The starting design was a 92-residue minibinder that lay with its first two helices against a largely helical face of its target, a bacterial HepT-like domain-containing protein.

Target sequence: MNICQQIEKRINVECLLIDKVVDRALLAWAEAGKYPEVQSLYLDSVALNLHGFYTGIERLFELIARHIDESVPSDKNWHRSLLKQMTEKYKKL

Starting binder sequence: SMSLIEKFIILVKIAVSLFKQAKKSGKSKHRKAAKVDGKEIVDLADVLIEILDDDDSEEDKKIKKELKASANSLDKYLKILDDDDKKKKKKK

This is the structural model for those sequences.
């Protein structure tokens, strides 16, 4: 498997993980509405999977920055710098 | 099967509802976690709005418009939560 195929495979794996996190968040949200006595446990699961979702999206951005842009921010606020880089590089207007 | 952006819009709407529940309950643990995750979600939505292609497809335009509306609702609600916390606690 060449380097480009390895990067594509890694991106696909991250997308699948994001899908699983979305599915768990949706399920927990639905179950929270059905079971008031344990609603707080389901809402904690929703919050956890929302965290996993945005972390997954940031990993996708890091993969693009590292392997396509070949430049990854390394300052103290690197995650915000990464978001700015994505906007600047891929902005349509 | 839903696209990733459509899933993101649904999760933003769930985040708004979760934050409303956290406000009603008054539990500061859920409110603190919700504020941190909510701010990150708004920041990601802003990036996606800037880079999303809204070509000739009306579906893409509708999706981008809906993402903007959902992210704006979440941002407004996070500001309301932040203002409420400042009024309860006279810190800084």
């Amino acid at each position: 498997m060449n380097i480009c195929q390895q990067i594509e495979k890694r991106i696909n794996v991250e997308c699948l993980l994001i899908d699983k996190v979305v599915d768990r968040a949706l399920l927990a949200w639905a179950e929270a509405g059905k079971y008031p006595e344990v609603q707080s446990l389901y809402l904690d699961s929703v919050a956890l999977n929302l965290h996993g979702f945005y972390t997954g999206i940031e990993r996708l951005f890091e993969l693009i920055a590292r392997h396509i842009d070949e430049s990854v921010p390394s300052d103290k606020n690197w995650h915000r710098s990464l978001l700015k880089q994505m906007t600047e590089k891929y902005k349509k207007l | 099967s839903m696209s990733l952006i459509e899933k993101f819009i649904i999760l933003v709407k769930i985040a708004v509802s979760l934050f409303k529940q956290a406000k009603k309950s008054g539990k500061s643990k859920h409110r603190k976690a919700a504020k941190v995750d909510g701010k990150e979600i708004v920041d990601l939505a802003d990036v996606l709005i800037e880079i999303l292609d809204d070509d000739d497809s009306e579906e893409d335009k509708k999706i981008k418009k809906e993402l903007k509306a959902s992210a704006n609702s979440l941002d407004k609600y996070l500001k309301i939560l932040d203002d409420d916390d400042k009024k309860k606690k006279k810190k800084k």

All structures and binding effects described here were computed, and only experiments could confirm them.

On binder helix 1, L4, F8, L11, I14 and L18 covered a hydrophobic stretch of the target that included I57, F53, L50, W29 and L43, while binder K7 formed a salt bridge with target D19. Helix 2 gathered D37, E40, I41 and L44 around target Y54, then continued past target F61 and L83.

Trial 1 made L18I in helix 1, where the leucine rested against target L43 and A47. Predicted binding was essentially unchanged, and the starting design remained the baseline. The isoleucine reached target W29 and V46 instead, apparently trading one hydrophobic patch for another of similar value.

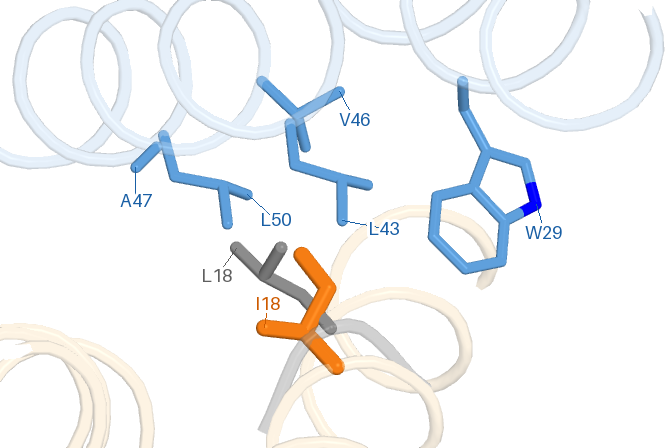
L18I beside target W29, L43, V46 and A47, with the old side chain in gray, the new one in orange and target residues in blue. Each close-up shows one of several predicted models, with close polar atoms joined by dashes; the text counts only contacts that most of the models share.

Trial 2, L44A, shortened a helix 2 leucine that touched target Y54, I57 and F61. The mutation reduced predicted binding and was dropped. The variant could not be placed reliably on the target, but a methyl group probably left too much space among those large side chains.

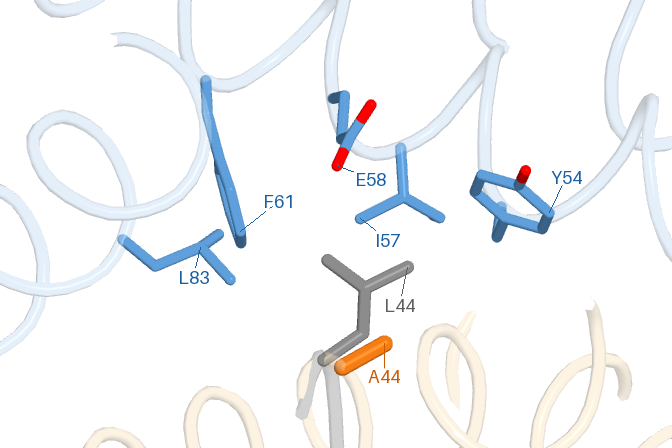
L44A laid onto the earlier pose, near target Y54, I57 and F61.

Trial 3 changed both helices with F8A+D37V. Binder F8 had leaned on target F53, and binder D37 on target Y54. Predicted binding improved, and the double mutant became the baseline. The binder shifted, with A8 still touching F53 and V37 now against target A47 and L50. Binder E40 gained a hydrogen bond to target H51 and moved away from the like charge of target E58, while binder I14 picked up target L26 and binder L44 left target F61. Replacing a carboxylate with valine beside a nonpolar patch may have helped, as may a smaller residue at position 8, but neither mutation was tested alone.

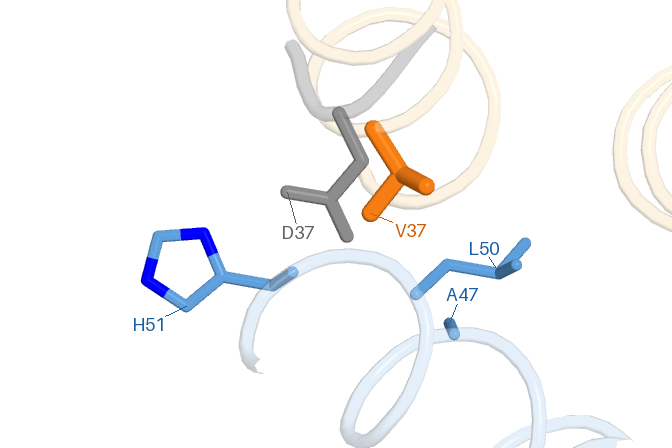
D37V near target A47, L50 and H51, with the old binder laid onto the new pose.

Trial 4, K7H+E40L, replaced two charged binder residues. K7 paired with target D19 and touched V22, while E40 hydrogen-bonded to target H51 and lay against Y54. Predicted binding was greatly reduced, so the baseline stood. No dependable pose emerged. Losing the polar pairings is a plausible cause, though the cost cannot be divided between the two mutations.

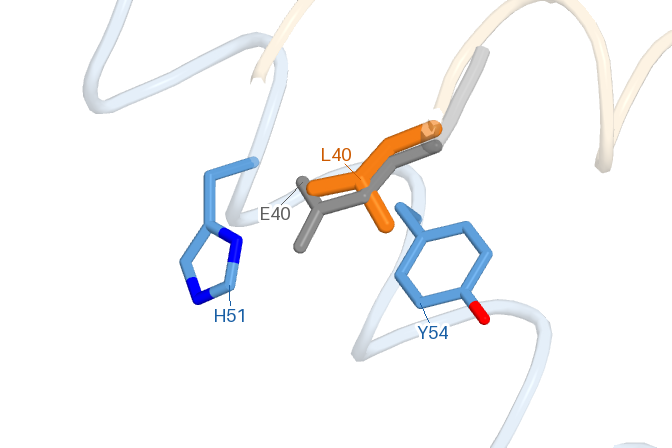
E40L laid onto the earlier pose, beside target H51 and Y54.

In trial 5, L4W enlarged a residue near the start of helix 1 that contacted target F53 and I57. This reduced predicted binding, and the leucine stayed. The variant's placement was uncertain, so it is only an inference that the indole was too bulky for the site.

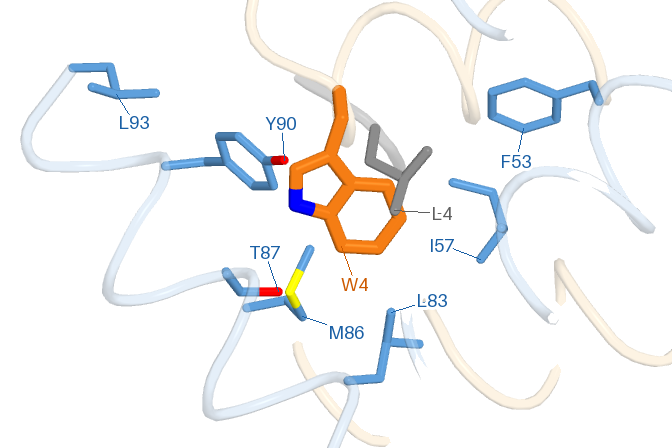
L4W with target F53, I57, L83 and Y90 among the surrounding residues.

Trial 6 made L11M, at a helix 1 position facing target L50 and F53. Predicted binding improved greatly, and the mutation joined the baseline. In a shifted pose, the methionine kept both contacts and also reached target V22 and A25. Binder K7 gained target F53, and binder I14 exchanged target W29 for A25 and L50. The longer, unbranched side chain probably followed this hydrophobic surface more closely than leucine could, letting its neighbours settle too.

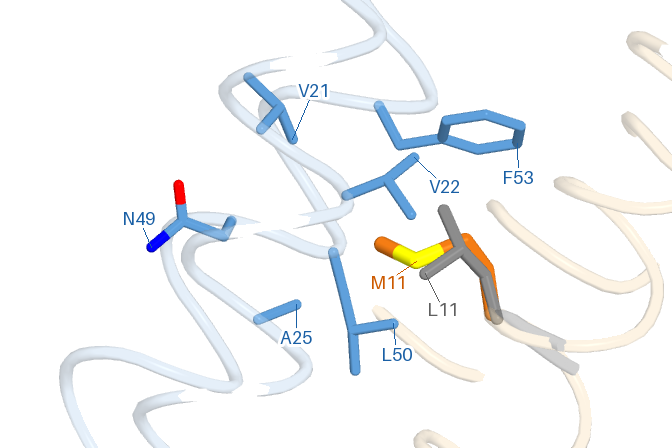
L11M among target V22, A25, L50 and F53, with the old binder laid onto the new pose.

Trial 7 applied L18I to this baseline, in which the leucine touched target L43, V46 and A47. Predicted binding was sharply reduced, and the mutation was not kept. The isoleucine held V46 and A47 but lost L43. Although binder I14 regained target W29, binder A15 left target L50, and both the salt bridge from binder K29 to target D44 and the hydrogen bond from binder H30 to target S40 disappeared. Branching next to the backbone may have suited this pose poorly. A mutation that had been neutral in the starting design was costly once its surroundings had changed.

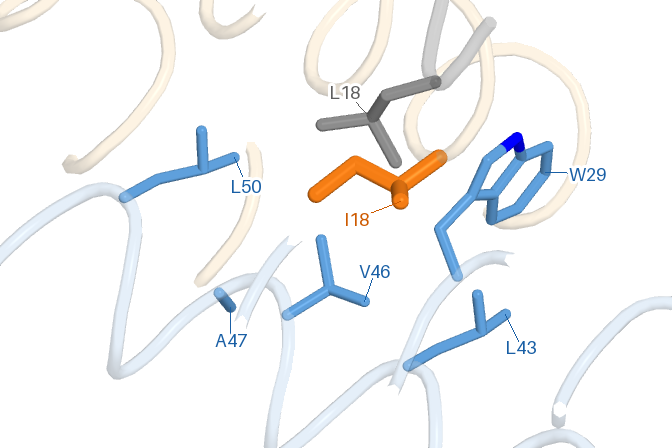
L18I with target W29, L43, V46, A47 and L50.

Trial 8, K7L, replaced the lysine that bridged to target D19 and lay along V22 and F53. The result was a large reduction in predicted binding, leaving the baseline as it was. Leucine preserved the contacts with V22 and F53 but could not make the salt bridge, and binder V37 also lost touch with target H51. With the local packing retained, the missing charge was the likeliest explanation.

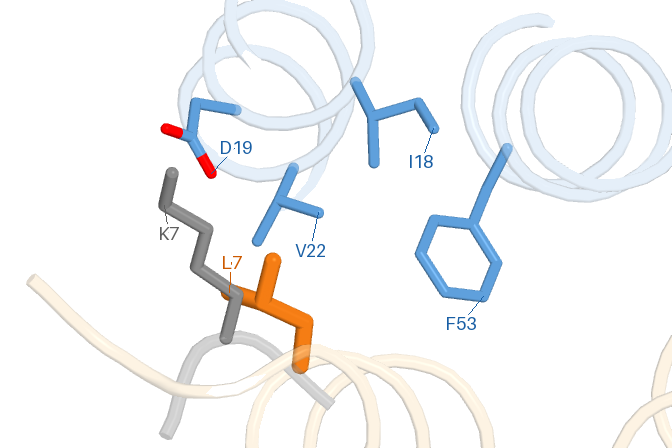
K7L beside target I18, D19, V22 and F53.

Trial 9 tested K7V, putting a shorter, branched residue in place of the same partner of target D19, V22 and F53. Predicted binding was again greatly reduced, and the lysine was retained. There was no trustworthy pose to inspect. Valine offers neither lysine's reach nor its charge, so the result was consistent with a need to pair with D19.

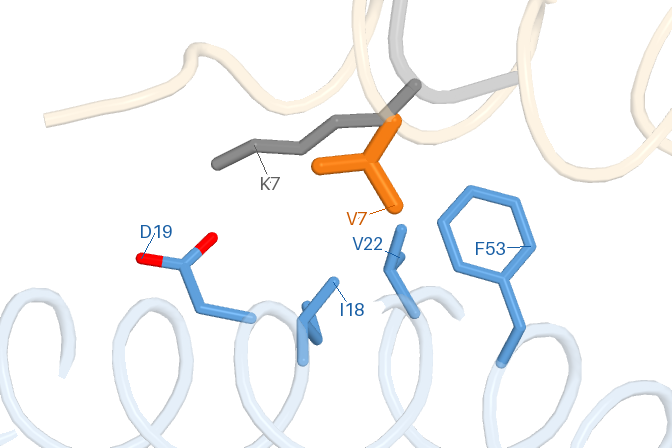
K7V laid onto the earlier pose, near target D19, V22 and F53.

In trial 10, A8D introduced a carboxylate where the binder's alanine touched target F53. It reduced predicted binding severely and was discarded. The binder had no well-defined placement, plausibly because aspartate would have to shed water against an aromatic ring with no compensating partner. Both phenylalanine and alanine had been accommodated here, which points to polarity more than size.

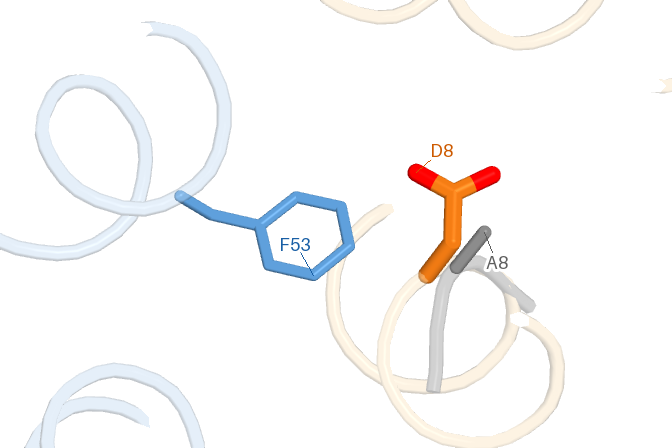
A8D laid onto the earlier pose, next to target F53.

Trial 11, H30A, removed the helix 2 imidazole that rested on target S40 and hydrogen-bonded to it. Predicted binding was much reduced, so the histidine stayed. Alanine made no consistent contact, and as the pose shifted, binder I14, A15 and L18 lost target A25, L50 and V46, respectively. The histidine may therefore have helped hold helix 1 in register as well as contributing its own bond.

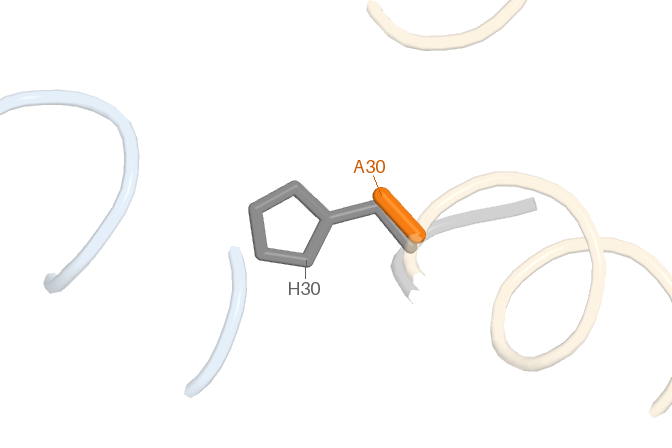
H30A with the old binder laid onto the new pose and no target residue close enough to draw.

Trial 12 combined I10W+E50R. Binder I10 had contacted target L26, and binder E50 had contacted target T87. Together the mutations greatly reduced predicted binding, and neither was carried forward. The complex could not be modelled with confidence, so the contacts offer no way to tell whether the added bulk, the charge reversal or both were responsible.

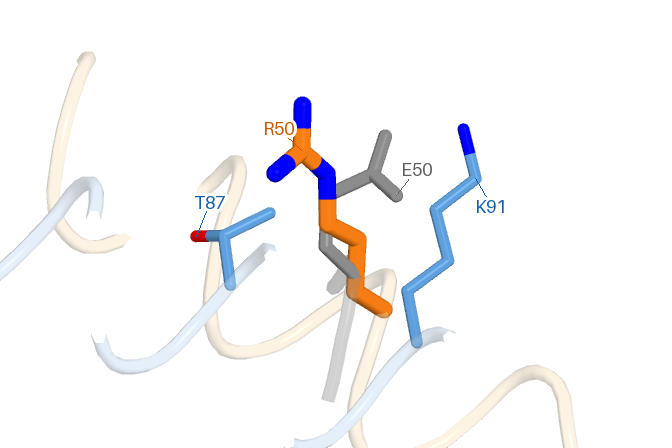
E50R laid onto the earlier pose, near target T87 and K91.

Trial 13 made I14L, at a helix 1 residue lying against target A25, L26 and L50. Predicted binding improved, making this the new baseline. With another shift in pose, the leucine kept A25 and L50 and added target W29 and V46, while binder M11 took over L26. Binder L48 also reached target F61, although binder D43 lost its salt bridge to target R80 and binder E50 left target T87. Moving the branch one carbon outward seems to have fitted the hydrophobic surface well enough to outweigh those losses.

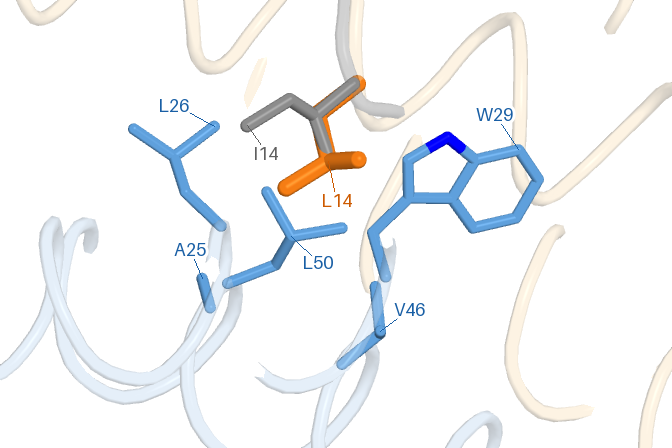
I14L among target A25, L26, W29, V46 and L50, with the old binder laid onto the new pose.

Trial 14, D54L+A69E, altered a loop residue and a helix 3 residue of the binder, neither in regular contact with the target. Predicted binding stayed about the same, and the baseline was kept. L54 only grazed target R80 and E69 found no lasting partner, so both were probably too peripheral to matter much.

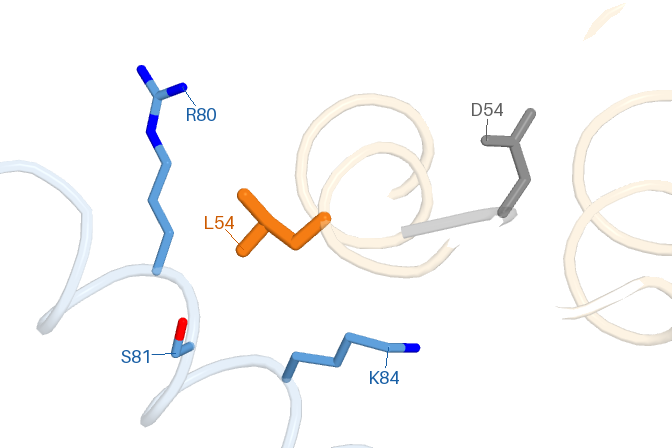
D54L near target R80, S81 and K84, with the old binder laid onto the new pose.

Trial 15 returned to L18I, now with L14 one helical turn away and L18 still on target L43, V46 and A47. Predicted binding was reduced, and the leucine remained. The isoleucine touched target W29, V46, A47 and L50 but not L43. Binder H30 gained a hydrogen bond to target D44, while binder L48 lost target F61. Isoleucine had given up L43 in all three backgrounds, which perhaps mattered more in the later poses, but the contacts do not fully explain the differing costs.

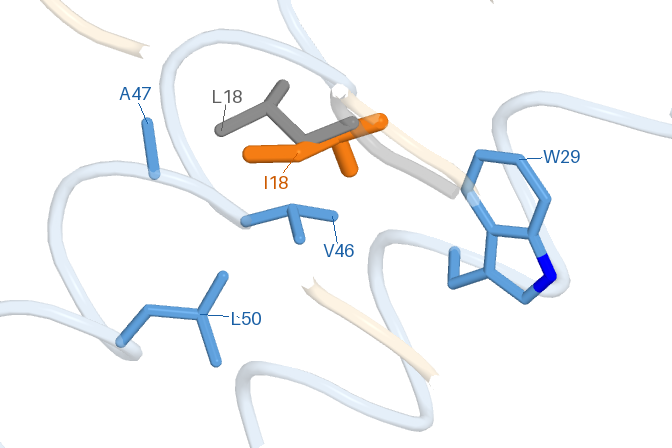
L18I near target W29, V46, A47 and L50, with the old binder laid onto the new pose.

In trial 16, K27Y changed a binder loop lysine that had no persistent target contact. The mutation reduced predicted binding and was set aside. The tyrosine just brushed target S40, binder H30 switched its hydrogen bond from S40 to target D44, and binder L48 came away from target F61. The ring may have disturbed the arrangement around S40 while adding little of its own.

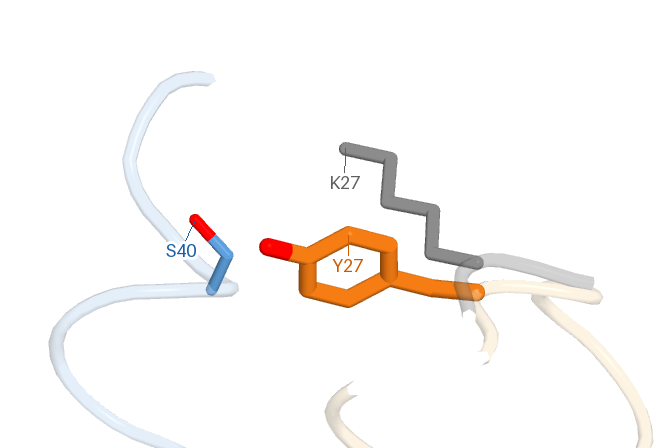
K27Y beside target S40.

Trial 17, L14A, trimmed the leucine that sat among target A25, W29, V46 and L50. Predicted binding was strongly reduced, and the baseline held. Alanine retained only W29. Binder K13 and S17 made new interactions with that ring as binder Q21 lost it, binder L18 left target V46, and binder L44 replaced L48 on target F61. These rearrangements apparently could not make up for the missing hydrophobic volume.

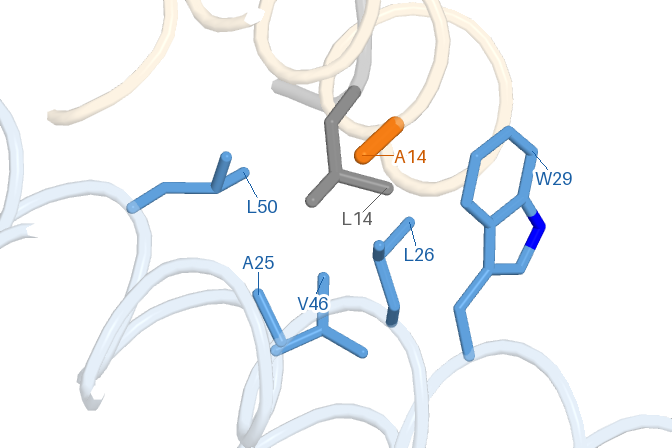
L14A with target A25, L26, W29, V46 and L50.

The best design overall was the one from trial 13, carrying F8A+L11M+I14L+D37V. Its predicted binding was greatly improved over the start, and its interface was modelled with confidence.

Final binder sequence: SMSLIEKAIIMVKLAVSLFKQAKKSGKSKHRKAAKVVGKEIVDLADVLIEILDDDDSEEDKKIKKELKASANSLDKYLKILDDDDKKKKKKK

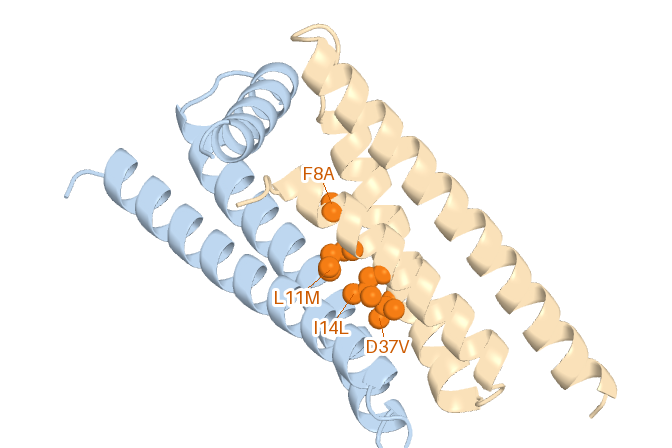
The final complex, with the target in pale blue, the binder in pale orange and the side chains that differ from the start as orange spheres.

Taken together, the predictions favored a binder that covered the target's hydrophobic face with well-fitted aliphatic side chains. Helix 1 carried much of the interface, with a flexible methionine at position 11 spanning target V22, A25, L26, L50 and F53, a leucine at 14 among target A25, W29, V46 and L50, and a leucine at 18 reaching target L43. Leucines at binder positions 4 and 44 covered the region around target F53 and I57. Alanine at binder position 8 and valine at 37 were favored as a pair. Around this core, the predictions favored specific polar partners, most clearly binder K7 for target D19 and binder H30 for target S40, with less direct support for binder E40 against target H51.

The predictions argued against shrinking binder positions 14 or 44 to alanine, putting aspartate at 8, removing the charge at 7 or the histidine at 30, and introducing tryptophan at 4 or tyrosine at 27. Even the choice between isomers mattered: in the later poses, leucine was favored over isoleucine at both 14 and 18.